The starting design is a 67-residue minibinder that rests its second and third helices, a loop and an acidic tail against a Cro/CI family transcriptional regulator from Pseudomonadota.

Target sequence: MELKKYINNLERGGAKRLAETLGVSRSHLSQMASRRCPISPQRCVEIEVATDGCVSRQDLRPHDWSKIWPELTSNKPGSDQTRNHNV

Starting binder: SFYIYVRRLYNKIKRVARLAKKNPALEKELMALMEEGSFYMSNAMFDKLFKELVKIGIYPDDEEEDD

The predicted pose of the binder on its target:
């Protein structure tokens, strides 16, 4: 799920609590969600954990996640677990 | 060294941010530098950079009221 969509679905005060959990300002979280501020690889993992996997690191870095976490290309969620396909 | 590279990148981003306030054509370069910074900087250093860019006026302050 996109981070912006996840935040928009939170109850009132949910975005503030998420920002506090991450140790960032509410503005910083909002700008990351709008893709106006990039999200470090480490922050991507932190967001994935804080959202219980609802917002994945692949969702957060769609252009380069496979270069950062090449192990995820063979174990993508909802994909083949055997890693038998050649892509 | 890598330490010098990261420090130079940090300072370059602040310089380009100030120029981008006056010249919107630099916004793409600024975002490319920010992406590079997000990859190499620690969270602490990058969060500090974000705050500097708020002071420069690239990003809004917390008053945006994310309810």
């Amino acid at each position: 799920m996109e981070l912006k969509k996840y935040i928009n679905n939170l109850e009132r005060g949910g975005a503030k609590r998420l920002a506090e959990t991450l140790g960032v300002s509410r503005s910083h979280l909002s700008q990351m969600a709008s893709r106006r501020c990039p999200i470090s690889p480490q922050r991507c993992v932190e967001i994935e954990v804080a959202t219980d996997g609802c917002v994945s690191r692949q969702d957060l870095r769609p252009h380069d996640w496979s270069k950062i976490w090449p192990e995820l290309t063979s174990n993508k969620p909802g994909s083949d677990q055997t890693r038998n396909h050649n892509v | 060294s890598f330490y010098i590279y990261v420090r130079r990148l940090y300072n370059k981003i602040k310089r380009v941010a100030r120029l981008a306030k006056k010249n919107p054509a630099l916004e793409k370069e600024l975002m490319a530098l920010m992406e590079e910074g997000s990859f190499y900087m620690s969270n602490a250093m990058f969060d500090k950079l974000f705050k500097e860019l708020v002071k420069i006026g690239i990003y809004p302050d917390d008053e945006e009221e994310d309810d």

The binder's M34, S38 and F46 gather around target P38, while F50 and Y59 share target Q31 and C37. Salt bridges join E35 to target R61 and D47 to target R43. Target residues are always identified as such; all others are the binder's.

Every structure and shift in binding described here is computed, and none was measured. Each round alters the parent sequence, meaning the best design so far.

Round 1 pairs S38->Y with Y59->I. S38 lies against target P38 and S40, while Y59 rests on target Q31, R36 and C37 and hydrogen-bonds to that arginine's backbone. How does binding respond?

Prediction: The variant ranks far lower. It cannot be placed reliably on the target, so there are no contacts to explain why. Crowding at 38 and loss of the ring at 59 are both plausible.

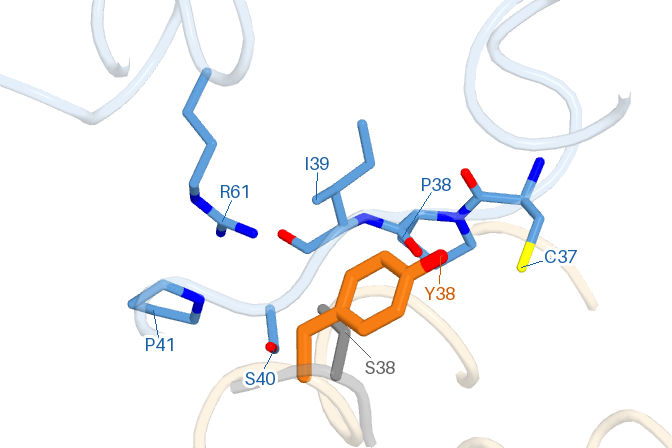
S38->Y is overlaid on the parent's pose near target P38 and S40, with the old side chain gray, the new one orange and target residues blue. Throughout, dashed lines are the polar contacts of just the one model drawn; the text goes by what most predictions agree on, which may be fewer bonds.

Round 2 makes D47->E and D61->S. D47 pairs with target R43, and D61 only grazes target S27. Where does this variant rank?

Prediction: It ranks higher and becomes the parent sequence. E47 trades the salt bridge for contact with target V24 and H28, hydrogen-bonding to that histidine and the backbone of target S25. N43 loses its hydrogen bond to target S40. Either the longer reach at 47 or the removal of a charge at 61 could be helping.

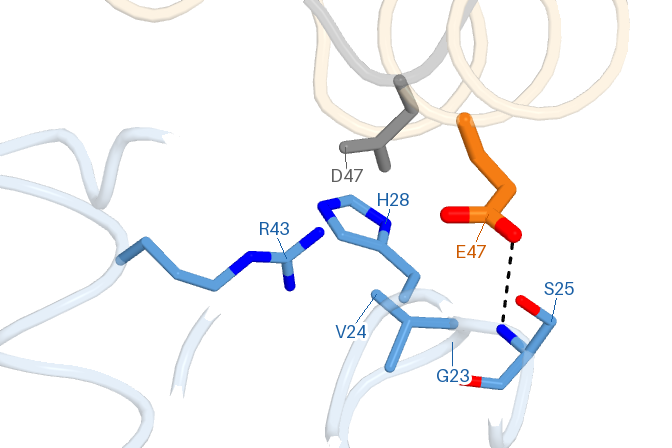
D47->E is shown among target V24, S25, H28 and R43.

In round 3, what follows from E35->S, F50->V and E65->L? E35 pairs with target R61, F50 covers target S27, H28, Q31 and C37, and E65 hydrogen-bonds to target S30 and Q31.

Prediction: Predicted binding is weaker, so the parent stays. S35 has no salt bridge, V50 reaches only target H28, and L65 lies along target R26, S27 and S30. The lost charge pair and reduced packing at 50 are likely costs.

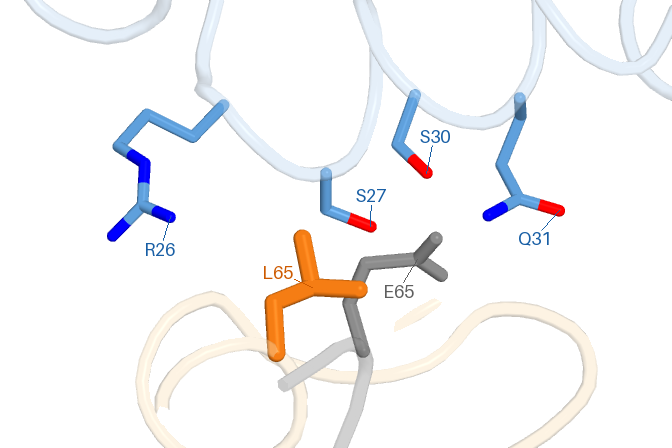
E65->L appears beside target R26, S27, S30 and Q31.

Round 4 combines R8->S, S38->A and E47->D. R8 has no lasting contact, S38 touches target S40, and E47 engages target V24, S25 and H28. What is the effect?

Prediction: Predicted binding is stronger, and all three changes are carried forward. A38 fits against target P38 and S40, D47 regains target R43, and N43 again hydrogen-bonds to target S40. A small nonpolar alanine may suit the proline ring, though its contribution is not isolated.

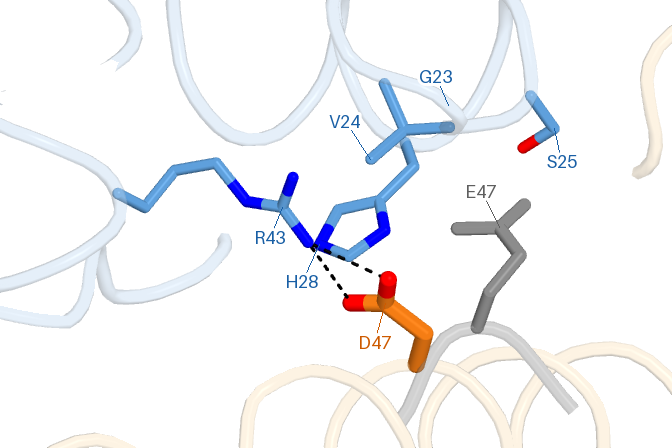
E47->D is drawn with target V24, S25, H28 and R43.

Round 5 brings E35->F, P60->S and D62->E. E35 pairs with target R61 near the like-charged target D64. P60 touches target Q31 and bonds through its backbone to target S27, while D62 hydrogen-bonds to the backbone of target R26 and S27. What happens?

Prediction: The design ranks much lower. F35 touches target P38 and R61 without a charge pair, S60 keeps only the backbone bond, and E62 merely brushes target S27. E65 also loses its hydrogen bonds, suggesting that the tail has loosened.

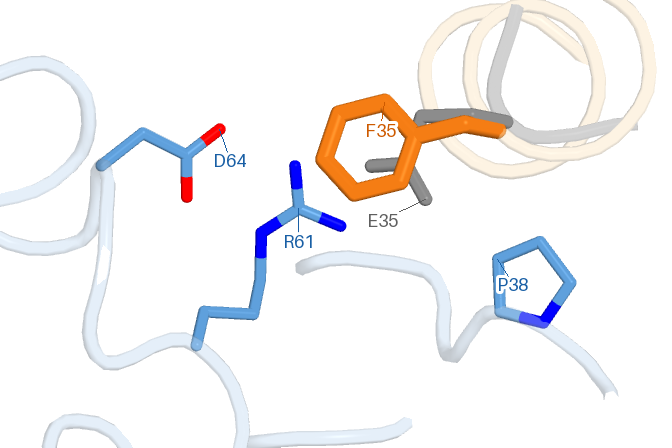
E35->F is shown near target P38, R61 and D64.

How does round 6 fare with M34->L and Y59->R? M34 touches target P38, and Y59 spans target Q31, R36 and C37.

Prediction: Much weaker binding is predicted. L34 still meets target P38. R59 keeps the bond to the backbone of target R36 but packs only against target Q31. A flexible, positive side chain may be a poor substitute for a ring beside a target arginine.

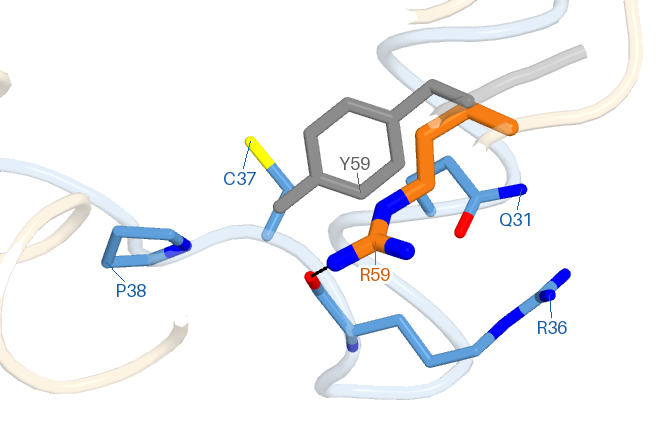
Y59->R appears with target Q31, R36 and C37.

Round 7 tries E35->R, at the partner of target R61, and Y59->K, at the ring lying on target R36. Which way does the ranking move?

Prediction: It falls steeply, and no dependable bound arrangement emerges. Both changes put positive charge where a target arginine was close, so repulsion is a reasonable guess.

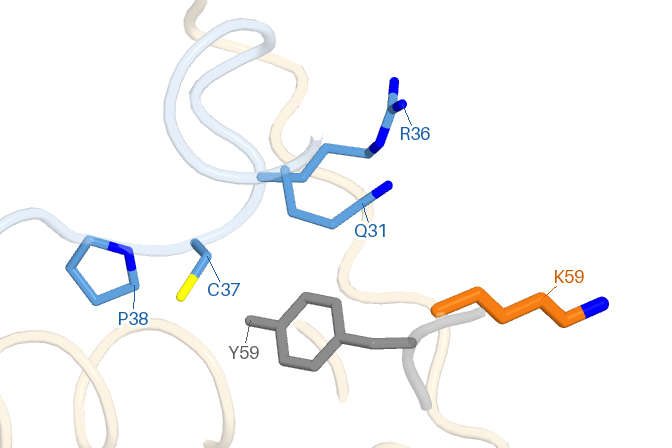
Y59->K is overlaid on the parent's pose beside target Q31, R36 and C37.

Round 8 changes two loop neighbors that both touch target Q31, through Y59->M and P60->T. What is the result?

Prediction: Predicted binding is far weaker. T60 adds hydrogen bonds to target Q31, but M59 lets go of target R36 and C37, and E65 loses its hydrogen bonds. The new polar contacts apparently cannot make up for these losses.

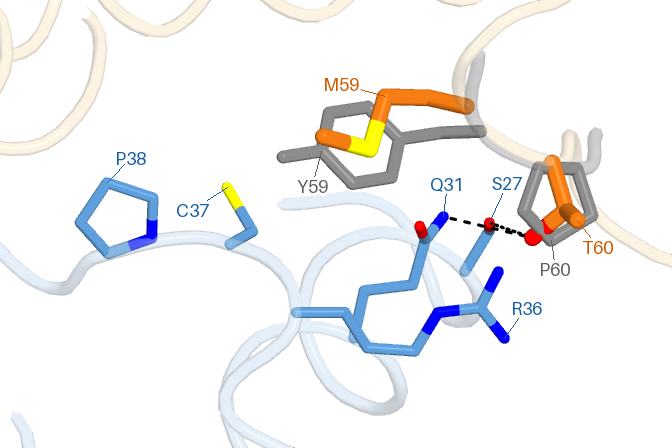
Y59->M and P60->T are drawn with target S27, Q31, R36 and C37.

In round 9, Y59->I replaces the ring on target Q31, R36 and C37, and E65->R replaces the acid on target S27, S30 and Q31. How does the pair do?

Prediction: It ranks far below the parent sequence. I59 retains only target Q31, and R65 finds no stable partner. The shorter, branched isoleucine probably cannot span the surface that tyrosine covers.

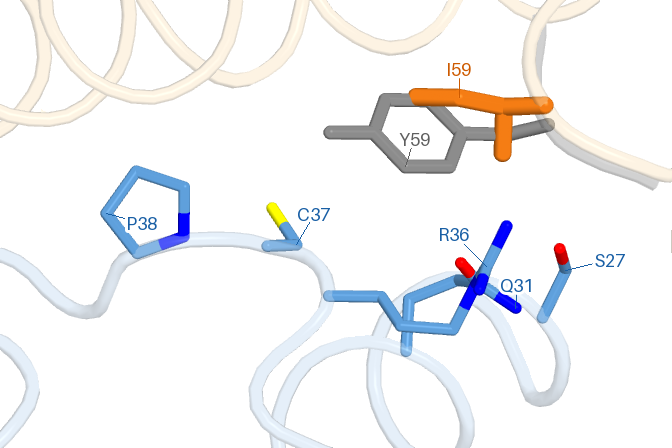
Y59->I is shown beside target Q31, R36 and C37.

Round 10 introduces P60->E, S61->N and D62->W. P60 meets target S27 and Q31, S61 skims target S27, and D62 bonds to the backbone of target R26 and S27. What should be expected?

Prediction: Modelled binding is much weaker. E60 keeps its backbone bond but loses target Q31, N61 has no steady partner, and W62 makes only glancing contact. Tryptophan cannot accept hydrogen bonds as aspartate does, and removing proline may slacken the loop.

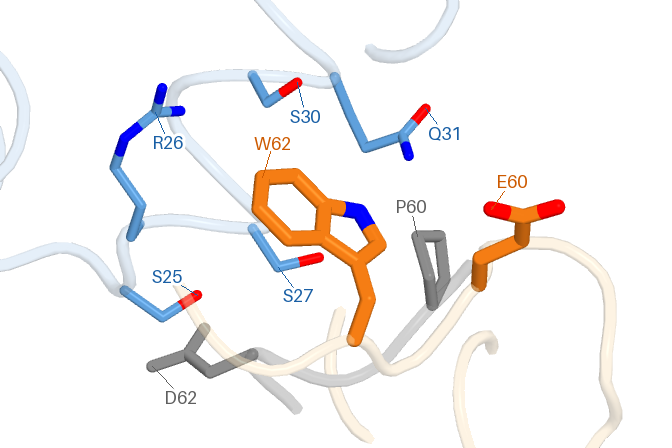
D62->W and P60->E appear near target R26, S27, S30 and Q31.

What do F46->Y and P60->Y do in round 11? F46 sits on target C37 and P38, and P60 on target Q31.

Prediction: The variant ranks far lower. Y60 gains hydrogen bonds to target S30 and Q31, yet Y46 scarcely reaches its former partners, and D62 and E65 lose bonds to target R26 and S30, respectively. The added hydroxyl at 46 may fit poorly in a nonpolar spot, or the ring at 60 may displace the tail.

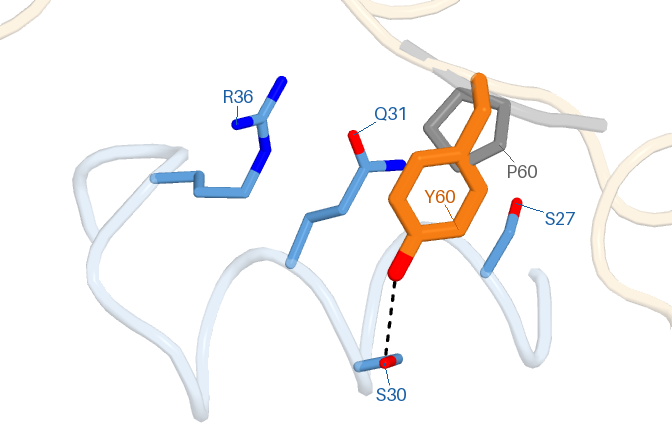
P60->Y is drawn with target S27, S30 and Q31.

Round 12 combines L19->E, E52->D and E65->L. Of the old residues, only E65 has steady contacts, with target S27, S30 and Q31. How does the design compare?

Prediction: It ranks about level, and the parent is kept. L65 rests on target R26, S27 and S30 without hydrogen bonds, which suggests that packing can stand in for them here.

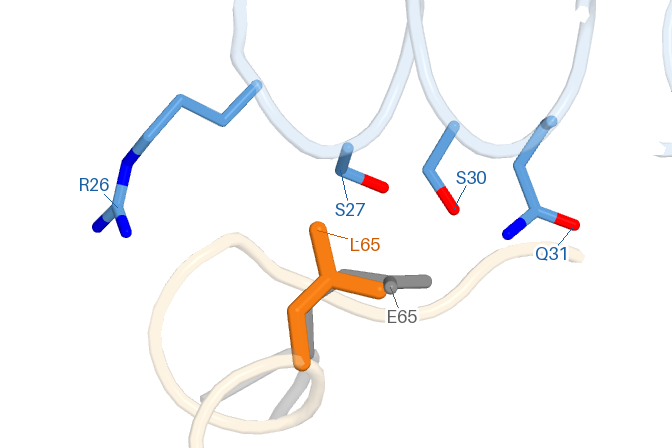
E65->L is shown with target R26, S27, S30 and Q31.

Round 13 makes F39->L and F50->T. F39 touches target P41 and I68, while F50 lies across target S27, H28, Q31 and C37. What happens to binding?

Prediction: It is computed to be much weaker. L39 keeps only target P41, and T50 only target H28. As with valine earlier, a small residue at 50 seems to leave a broad patch uncovered.

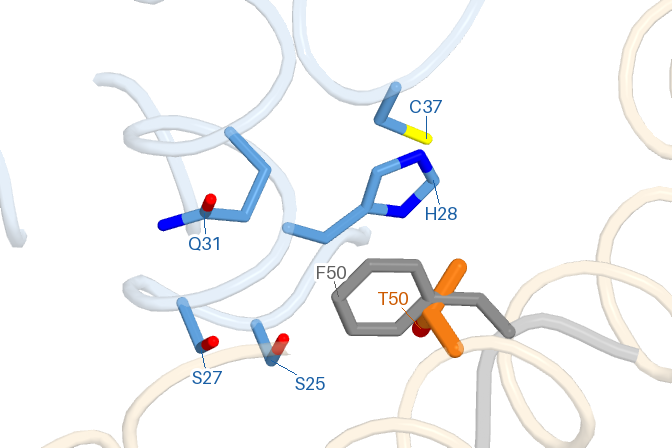
F50->T appears among target S27, H28, Q31 and C37.

In round 14, Y59->W alters the residue on target Q31, R36 and C37, and E65->T alters the one bonded to target S30 and Q31. Where does this land?

Prediction: It lands far lower. W59 preserves the tyrosine's contacts, but T65 disengages, P60 leaves target Q31, and D66 loses a salt bridge to target R26. The bulkier ring may shift the loop, or threonine may be too short to hold the tail.

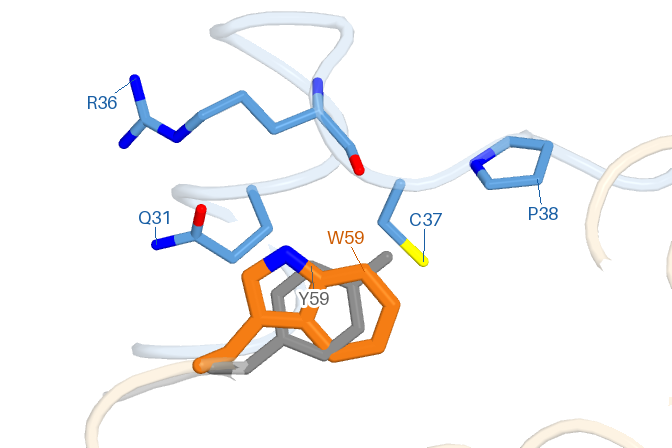
Y59->W is drawn beside target Q31, R36 and C37.

Round 15 joins L26->K, F39->I and E65->L. L26 has no regular partner, F39 meets target P41 and I68, and E65 meets target S27, S30 and Q31. What is the outcome?

Prediction: Predicted binding is essentially unchanged, and the parent stays. I39 touches target P41 alone, while L65 lies on target R26 and S27. Contact with target I68 thus looks dispensable, pointing to F50->T as the likelier cost in round 13.

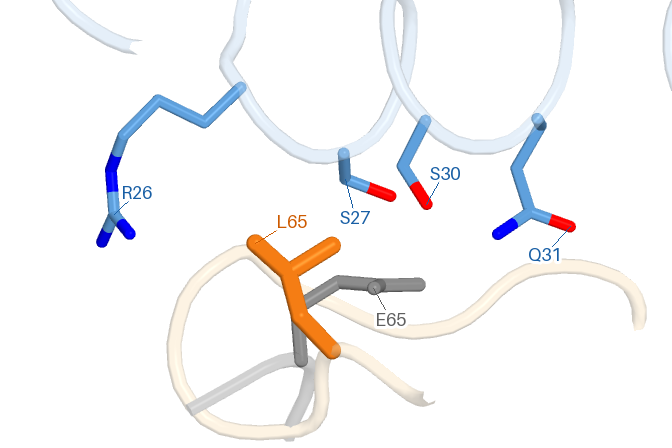
E65->L is pictured near target R26, S27, S30 and Q31.

How do E35->A and P60->N perform in round 16? E35 touches target P38 and pairs with target R61, and P60 contacts target S27 and Q31.

Prediction: The design ranks lower. A35 keeps target P38 and N60 keeps the backbone bond to target S27, but the salt bridge and proline packing disappear, as does the D66 link to target R26. Any of these losses could contribute.

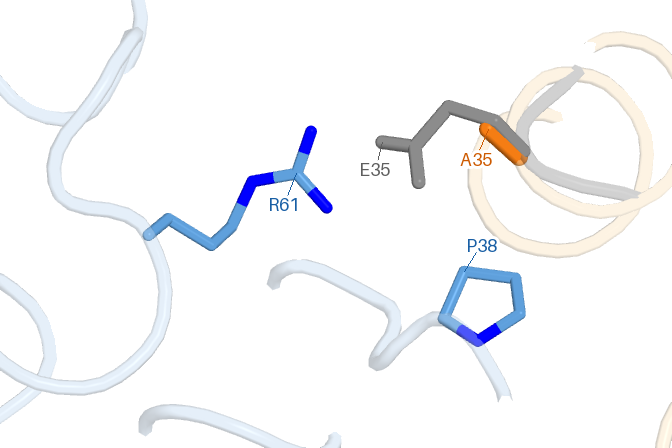
E35->A is shown with target P38 and R61.

Round 17 applies A38->R and D47->L. A38 sits against target P38 and S40, and D47 pairs with target R43. What follows?

Prediction: Far weaker binding is expected. R38 hydrogen-bonds to target S40 but brings positive charge near target R43, while L47 touches target V24 and offers no salt bridge. N43 loses its contacts with target S40 and R43. Crowding and repulsion are likely causes.

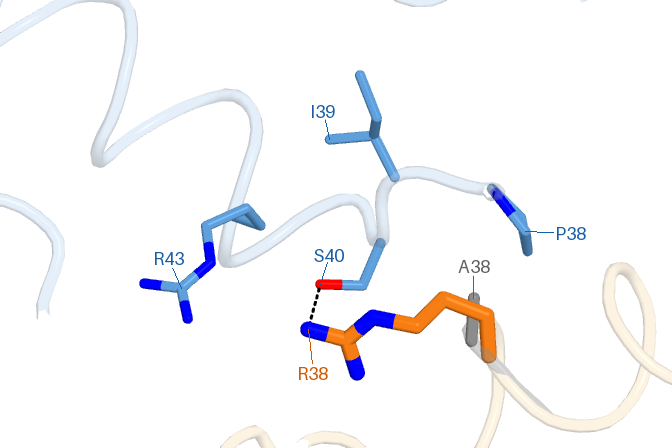
A38->R appears beside target P38, I39, S40 and R43.

The best design overall comes from round 4 and differs from the start by R8->S, S38->A and D61->S. It ranks far higher than the starting binder, with a confidently predicted interface.

Final binder: SFYIYVRSLYNKIKRVARLAKKNPALEKELMALMEEGAFYMSNAMFDKLFKELVKIGIYPSDEEEDD

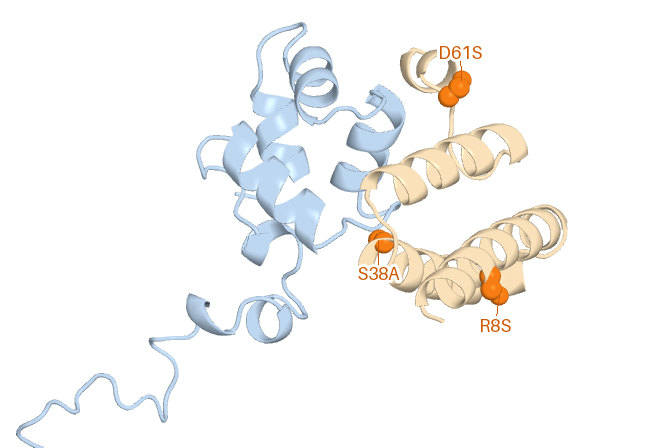
The final complex has the target in pale blue and the binder in pale orange, with side chains that differ from the start as orange spheres.

Because changes always came in groups, what this target wants at each position is an inference. The predictions favor a nonpolar cluster of M34, a small A38 and F46 around target P38, with F50 covering target H28 and Q31 and Y59 lying on target R36 and C37. Every variant that replaces this tyrosine ranks far lower. Phenylalanine or isoleucine appears to serve at 39, against target P41.

Around that core, the predictions favor acids at 35 and 47, facing target R61 and R43, and N43 hydrogen-bonding to target S40 and E46. P60 and the short acid D62 appear to hold the tail by target R26 and S27, while 65 accepts glutamate or leucine. They argue against bulk at 38, small residues at 50, substitutions at 59, 60 or 62, and positive charge beside the target's arginines.